The target is a DUF3168 domain-containing protein from Burkholderiales.

Target sequence: MSIQNQLFTLLSGGATLAGARIYPLTAPDGVVRPYITYQRIFSNSENVLSGSTNLFNTRMQIDMYALIYFDAISLAAQVDSLMSSWIVQNVSLLSRDFYEDAVKLFRVSVDYSIWH

Starting nanobody, numbered sequentially along the chain: QVQLQESGGGLVQAGGSLRLSCAASGSSSSFSYAGWYRQAPGKQREFVAISNSGSANYAGSVKGRFTISRDNAKNTVYLQMNSLEPEDTAVYYCNVFVDEKEYWGQGTQVTVSA

Predicted complex (target, then binder):
Amino acid sequence: MSIQNQLFTLLSGGATLAGARIYPLTAPDGVVRPYITYQRIFSNSENVLSGSTNLFNTRMQIDMYALIYFDAISLAAQVDSLMSSWIVQNVSLLSRDFYEDAVKLFRVSVDYSIWH
Amino acid sequence: QVQLQESGGGLVQAGGSLRLSCAASGSSSSFSYAGWYRQAPGKQREFVAISNSGSANYAGSVKGRFTISRDNAKNTVYLQMNSLEPEDTAVYYCNVFVDEKEYWGQGTQVTVSA
């Protein structure tokens, strides 16, 4: 199972404000809010002097979209709780808050470093 | 229990000004953040302005015309609306976060005539 599929399973099963509205890259037009998107920024393989470890470090961007600022903040906190309790080792790297005026949505964007 | 009292709405001609107020009672602390949203008939509620620690942010359609401010001693948030246009006609709702909970006002009607 890919790391993307494992992340989808974690997020969609977590009973967040987004429910099952978890999408790779972009959400469908007219999607109910709030929702989550995720995308891989990059992935690195980890090697040691004795060869490849088959361990990857993936940087994943997770975006929480909502009409109301507090909903985006609350959704981000729910995602952080799920990520913190996840058996897959990870750490949050940075968080940014935006208002996307063209679509009139708040976006809270969090990057995670994930080892798998 | 926190209660919000909104005031300052009404009817105004295009180009005019209004100042909305939203006062919280029953809270033990100041707002963590406070903001304004609006909803026109048949449309979704949309962001207008938000004030949090040290900053203010505005929707593009109101930037430069509206100013959010607050008075922490009175637990009150204000929206100064200048250069009003007919498309600003909506019910305006204050939204605050205080005492670890989110609260909404009942809404105040703003009507801007041509």
């Amino acid at each position: 199972m890919s790391i993307q599929n494992q992340l989808f399973t974690l997020l969609s099963g977590g009973a967040t404000l987004a429910g099952a509205r978890i999408y790779p890259l972009t959400a469908p037009d007219g999607v109910v809010r709030p929702y989550i998107t995720y995308q891989r920024i990059f992935s690195n393989s980890e090697n040691v002097l004795s060869g490849s470890t088959n361990l990857f470090n993936t940087r994943m961007q997770i975006d929480m979209y909502a009409l109301i600022y507090f909903d985006a903040i609350s959704l981000a906190a729910q995602v952080d709780s799920l990520m913190s309790s996840w058996i897959v080792q990870n750490v949050s790297l940075l968080s940014r808050d935006f208002y996307e005026d063209a679509v009139k949505l708040f976006r809270v964007s969090v990057d995670y470093s994930i080892w798998h | 229990q926190v209660q919000l009292q909104e005031s300052g709405g009404g009817l105004v001609q295009a180009g005019g000004s209004l100042r909305l107020s939203c006062a919280a009672s029953g809270s033990s602390s100041s707002f963590s953040y406070a903001g304004w949203y609006r909803q026109a008939p048949g449309k979704q509620r949309e962001f207008v302005a938000i004030s949090n620690s040290g900053s203010a942010n505005y929707a593009g359609s109101v930037k430069g015309r509206f100013t959010i401010s607050r008075d922490n001693a009175k637990n009150t948030v204000y929206l100064q609306m200048n250069s009003l246009e007919p498309e600003d006609t909506a019910v305006y709702y204050c939204n605050v976060f205080v005492d670890e909970k989110e609260y909404w006002g009942q809404g105040t009607q703003v009507t801007v005539s041509a």

All structures and binding effects here are computed predictions, so please don't take them for experimental results.

## Mutant 1: positions 59 and 102

The binder bearing lysine in place of Ala59 and tryptophan in place of Glu102 is predicted to stick far worse than the starting design, our first incumbent. Ala59, in CDR2, only grazes the target's Tyr99 and Asp101. Glu102, in CDR3, lies against the target's Phe70, with its negative charge near that of the target's Asp71. The mutant has no reliable docked position, so there are no new contacts to inspect. Either larger side chain could be crowding the interface, but we can't tell which.

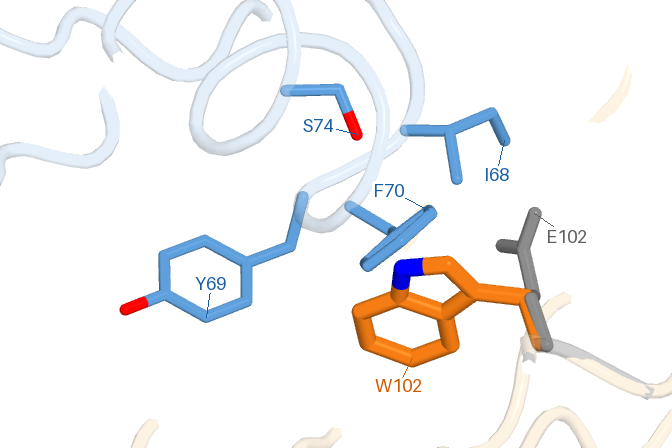
Tryptophan in place of Glu102, overlaid on the earlier design's pose near target Ile68, Tyr69, Phe70 and Ser74, with the old side chain gray, the new one orange and the target blue. Throughout, dashed lines are the polar contacts of just the one model drawn; only those that persist from model to model count as bonds in the text.

## Mutant 2: positions 33, 95 and 102

If you put glutamine in place of Tyr33, threonine in place of Asn95 and asparagine in place of Glu102, predicted binding drops steeply. In the incumbent, Tyr33 of CDR1 rests on the target's Tyr69 and Phe70, while Asn95 of CDR3 just brushes its Ile68. Again no dependable complex emerges. Trading an aromatic ring for a polar amide is a plausible cause, though the other mutations could contribute.

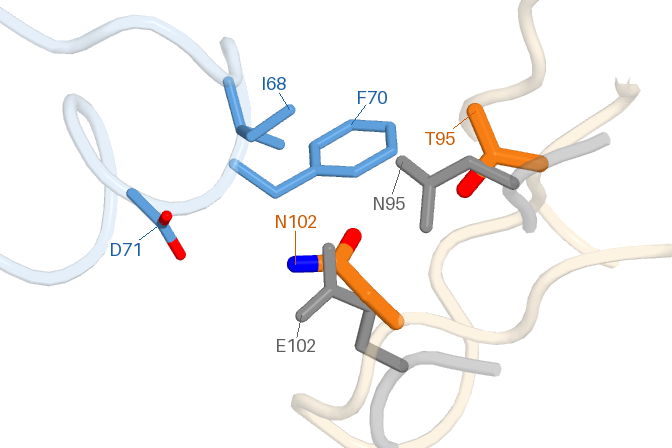
Asparagine in place of Glu102 and threonine in place of Asn95, with target Ile68, Phe70 and Asp71.

## Mutant 3: position 33

Asparagine in place of Tyr33, on its own: probably a far worse binder, going by the prediction. The tyrosine's packing against the target's Tyr69 and Phe70 gives way to a complex that can't be placed with confidence. This time a single mutation is responsible. I infer that this aromatic patch needs a sizeable nonpolar partner, which a short amide can't supply.

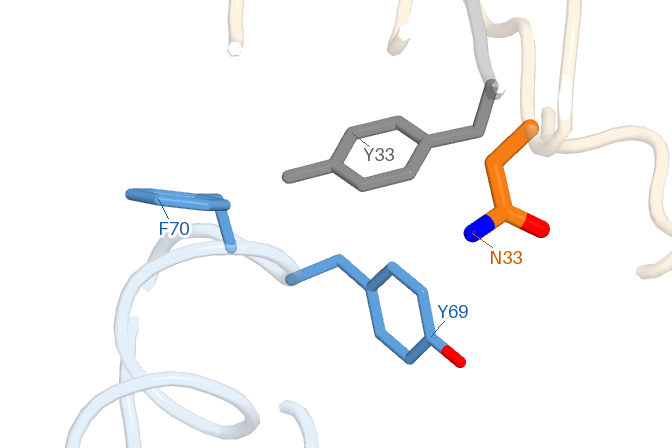
Asparagine in place of Tyr33, with target Tyr69 and Phe70.

## Mutant 4: position 102

The binder with glutamine in place of Glu102 is expected to hold the target better than the incumbent. Glutamine is nearly the same shape as glutamate and still lies against the target's Phe70. Being a neutral amide, though, it can donate a hydrogen bond, and it makes one to the target's Asp71. Turning a repulsion into an attraction while keeping the packing is the likely source of the gain. This mutant becomes the incumbent.

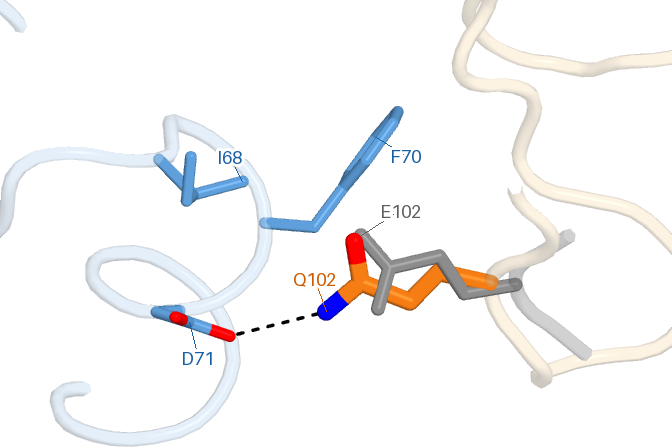
Glutamine in place of Glu102, with target Ile68, Phe70 and Asp71.

## Mutant 5: position 100

Put lysine in place of Glu100 and predicted binding stays about where it is. Neither side chain at this CDR3 position makes a lasting contact with the target. Even a full charge reversal seems to count for little without a partner nearby. The incumbent keeps its glutamate.

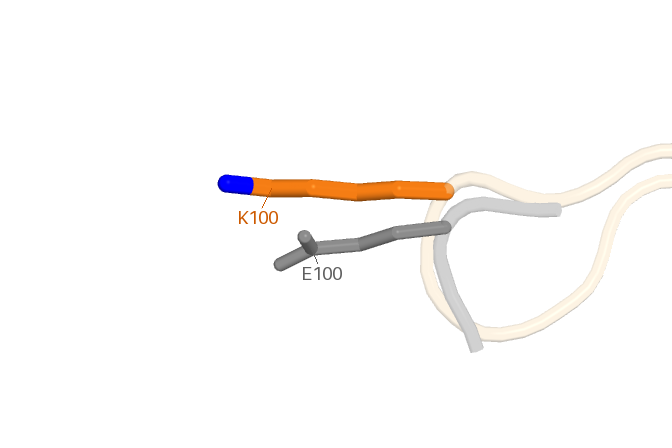
Lysine in place of Glu100, with no target residue near enough to draw.

## Mutant 6: positions 57 and 97

Phenylalanine in place of Asn57, together with isoleucine in place of Phe97: the prediction is a better binder. Asn57, in CDR2, has no steady partner, whereas the new ring settles against the target's Tyr99. In CDR3, Ile97 takes over the phenylalanine's contact with the target's Phe70. The framework's Glu46 also gains packing against its salt-bridge partner, the target's Lys104.

The added aromatic contact is an attractive explanation, but the smaller, branched residue at 97 may also fit better, and this mutant can't separate the two. Both go into the new incumbent.

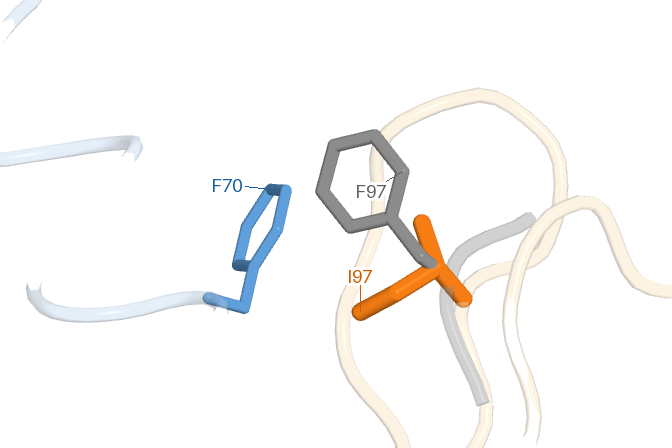
Isoleucine in place of Phe97, with target Phe70.

## Mutant 7: positions 29, 33 and 100

The binder carrying phenylalanine in place of Ser29, methionine in place of Tyr33 and lysine in place of Glu100 is predicted to stick better than the incumbent. Position 29, in CDR1, has no stable target contact before or after, and position 100 only skims the target's Phe70 with either charge. By now Tyr33 packs only on the target's Tyr69, and methionine keeps that contact. Elsewhere, the binder's Arg45 now meets the target's Ile68, and its Ile50 reaches the target's Phe106.

Perhaps flexible, nonpolar methionine lets the surfaces settle closer. Lysine at 100 looks neutral when tried alone, but the credit still can't be assigned to one mutation. All three are carried forward in the new incumbent.

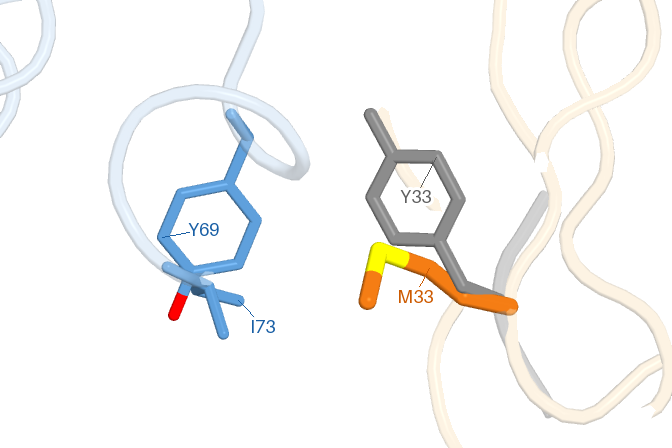
Methionine in place of Tyr33, with target Tyr69 and Ile73.

## Mutant 8: positions 97 and 102

If you go back to phenylalanine in place of Ile97 and glutamate in place of Gln102, modelled binding falls sharply. Both positions still touch the target's Phe70, but the hydrogen bond to its Asp71 reverts to a meeting of like charges. The binder's Ile50 also loses the target's Phe106. The charge effect agrees with mutant 4, and the bulkier ring at 97 may add to the cost.

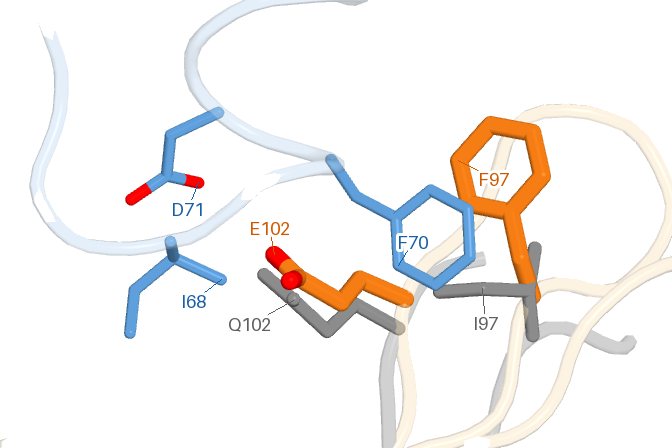
Glutamate in place of Gln102 and phenylalanine in place of Ile97, with target Ile68, Phe70 and Asp71.

## Mutant 9: positions 33 and 102

Tyrosine in place of Met33, plus glutamate in place of Gln102: probably a worse binder, as computed. Tyrosine lies on the target's Tyr69 just as methionine does. Glutamate stays on the target's Phe70 but again puts a negative charge beside its Asp71, without the hydrogen bond. That could account for the loss, so we learn little about tyrosine versus methionine. The drop is smaller than in mutant 8, which hints that keeping Ile97 helps.

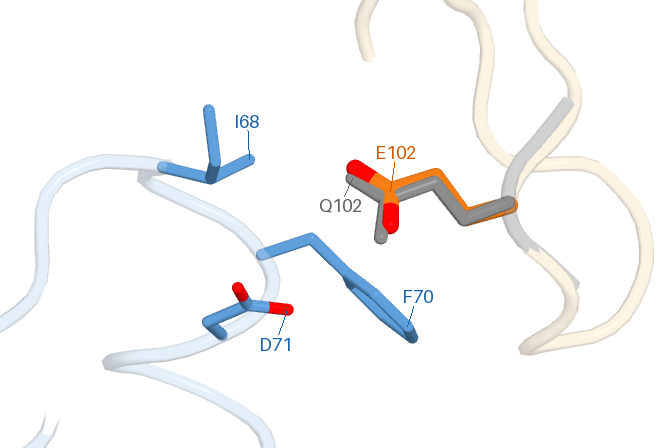
Glutamate in place of Gln102, with target Ile68, Phe70 and Asp71.

## Mutant 10: position 50

The binder bearing threonine in place of Ile50 is expected to stick less well than the incumbent. This CDR2 isoleucine spans the target's Tyr69 and Phe106, while threonine hardly reaches Tyr69 and misses Phe106. Both side chains are beta-branched, so the loss probably comes from threonine being shorter and more polar in a spot bordered by aromatic rings.

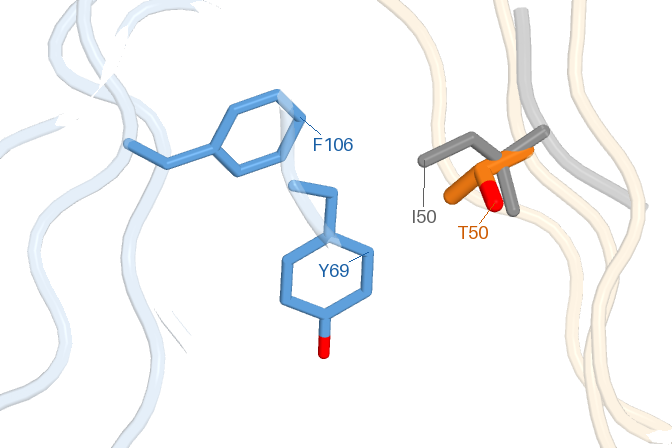
Threonine in place of Ile50, with target Tyr69 and Phe106.

## Mutant 11: positions 33, 97 and 102

Combine isoleucine in place of Met33, phenylalanine in place of Ile97 and glutamate in place of Gln102, and predicted binding goes a long way down. Position 33 keeps the target's Tyr69, and the other two keep its Phe70. However, the repulsion with the target's Asp71 replaces the hydrogen bond, and the binder's Arg45 comes off the target's Ile68. Mutant 8 suffers a large drop from the latter two mutations alone, so all we can say of Ile33 is that it doesn't rescue them.

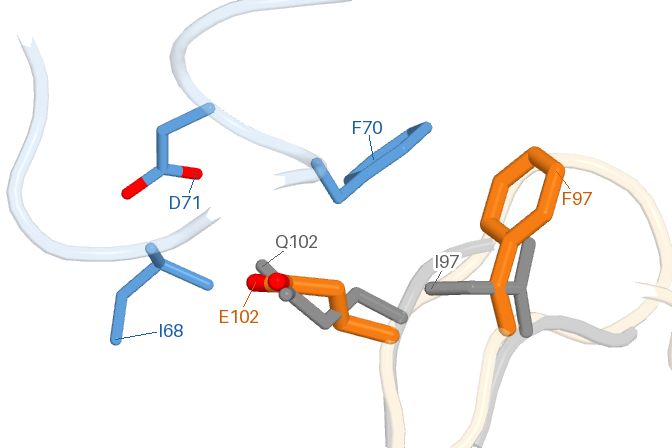
Glutamate in place of Gln102 and phenylalanine in place of Ile97, with target Ile68, Phe70 and Asp71.

## Mutant 12: position 59

Tryptophan in place of Ala59: the forecast is a worse binder. Where alanine makes only glancing contact with the target's Tyr99 and Asp101, the indole presses against its Tyr99 and Lys104. But the neighboring Gly60 loses its backbone hydrogen bond to the target's Asp101, the binder's Glu46 stops packing on Lys104, and its Arg45 leaves the target's Ile68. The big ring appears to prop the surfaces apart, costing more than it adds. That would also fit mutant 1, with its long lysine here.

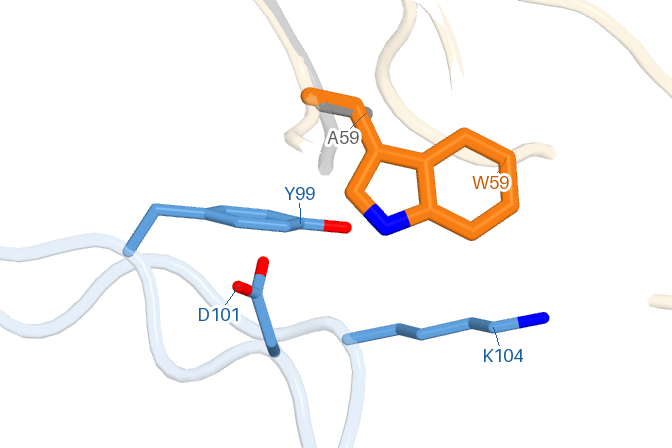
Tryptophan in place of Ala59, with target Tyr99, Asp101 and Lys104.

## Mutant 13: position 33

The binder with leucine in place of Met33 is predicted to stick about as well as the incumbent. Leucine is similarly sized and nonpolar, and it maintains the contact with the target's Tyr69. The binder's Arg45 and Ile50 slip off the target's Ile68 and Phe106, respectively, at no evident cost, so be wary of explaining other results by those contacts alone. Methionine stays.

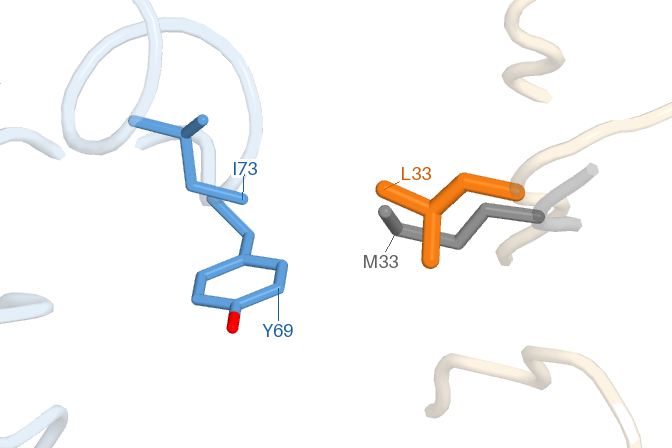
Leucine in place of Met33, with target Tyr69 and Ile73.

## Mutant 14: position 97

If you put asparagine in place of Ile97, computed binding goes down. Asparagine still touches the target's Phe70, and the binder's Met33 and Asn95 now reach that ring too, while its Ile50 loses the target's Phe106. My reading is that a polar amide is a poorer partner for the ring than a branched hydrocarbon, and the neighbors don't make up the difference.

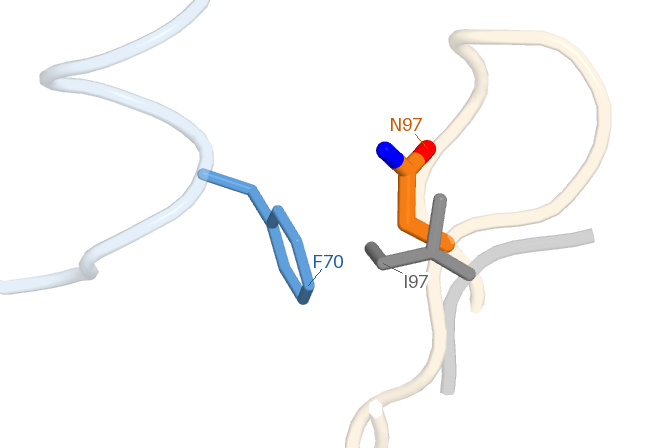
Asparagine in place of Ile97, with target Phe70.

## Mutant 15: position 97

Methionine in place of Ile97: probably a worse binder, according to the prediction. It keeps the contact with the target's Phe70, and the binder's Met33, Ile50 and Asn95 join it there. Meanwhile Ile50 gives up the target's Phe106, and the binder's Arg45 lets go of the target's Ile68. The contacts alone don't clearly explain the drop. Since methionine is nonpolar too, I suspect isoleucine's compact, rigid shape matters as well as its greasiness.

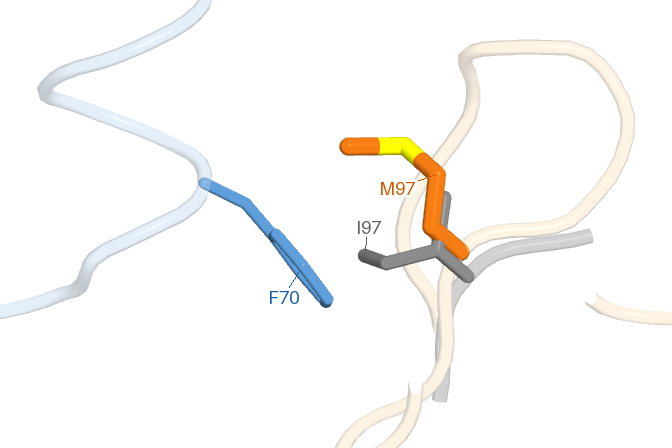
Methionine in place of Ile97, with target Phe70.

## Mutant 16: positions 55, 97 and 102

The binder bearing glycine in place of Ser55, arginine in place of Ile97 and leucine in place of Gln102 is predicted to stick far worse than the incumbent. Ser55, in CDR2, has no regular target contact, whereas Ile97 and Gln102 both lie on the target's Phe70. The mutant finds no convincing binding position. Arginine brings length and charge to a nonpolar contact, leucine can't hydrogen-bond to the target's Asp71, and glycine may loosen its loop. Any of these could contribute.

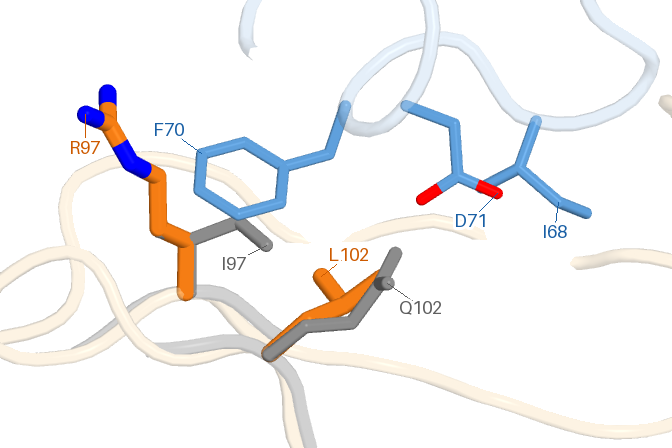
Leucine in place of Gln102 and arginine in place of Ile97, with target Ile68, Phe70 and Asp71.

## What the target wants

The best design overall is mutant 7, which has a confidently modelled interface and is predicted to bind far better than the start. It carries Phe29, Met33, Phe57, Ile97, Lys100 and Gln102.

Final sequence: QVQLQESGGGLVQAGGSLRLSCAASGSSFSFSMAGWYRQAPGKQREFVAISNSGSAFYAGSVKGRFTISRDNAKNTVYLQMNSLEPEDTAVYYCNVIVDKKQYWGQGTQVTVSA

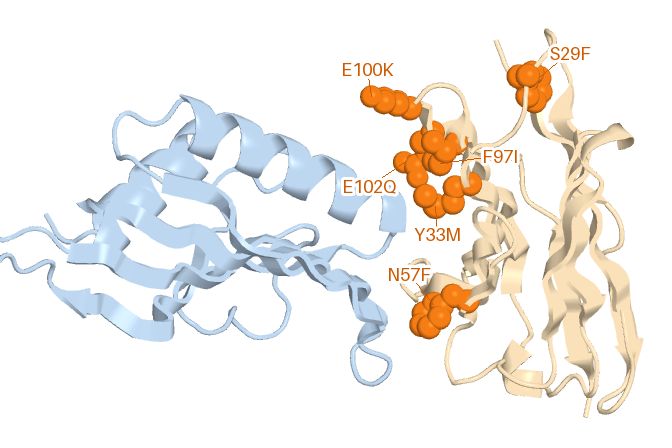
The final complex, with the target pale blue, the binder pale orange and the side chains that differ from the start as orange spheres.

Much of the modelled interface comes from framework residues that no mutant tests. The binder's Tyr37, Arg45 and Trp104 gather around the target's Ile68, and Tyr37 also hydrogen-bonds to the backbone of the target's Tyr69. The binder's Tyr37 and Phe47 cover the target's Phe106, with Phe47 reaching its Tyr99 too. Polar links join the binder's Gln44, Glu46 and Gly60 backbone to the target's Arg33, Lys104 and Asp101, respectively.

In the loops, the predictions favor well-fitted nonpolar side chains against the target's aromatic rings. That means methionine or leucine at binder position 33 for Tyr69, where tyrosine is also tolerated, and isoleucine at 50 between Tyr69 and Phe106. They favor isoleucine at 97 for Phe70, and phenylalanine at 57 for Tyr99, though the latter is never tested alone. At 102 they favor glutamine, which both lies on Phe70 and hydrogen-bonds to Asp71. Positions 29 and 100 show no clear role in the interface.

The predictions argue against a negative charge facing the target's Asp71, small polar residues at binder positions 33, 50 and 97, methionine at 97, and bulk at 59, where alanine leaves room for the neighboring backbone to reach the target.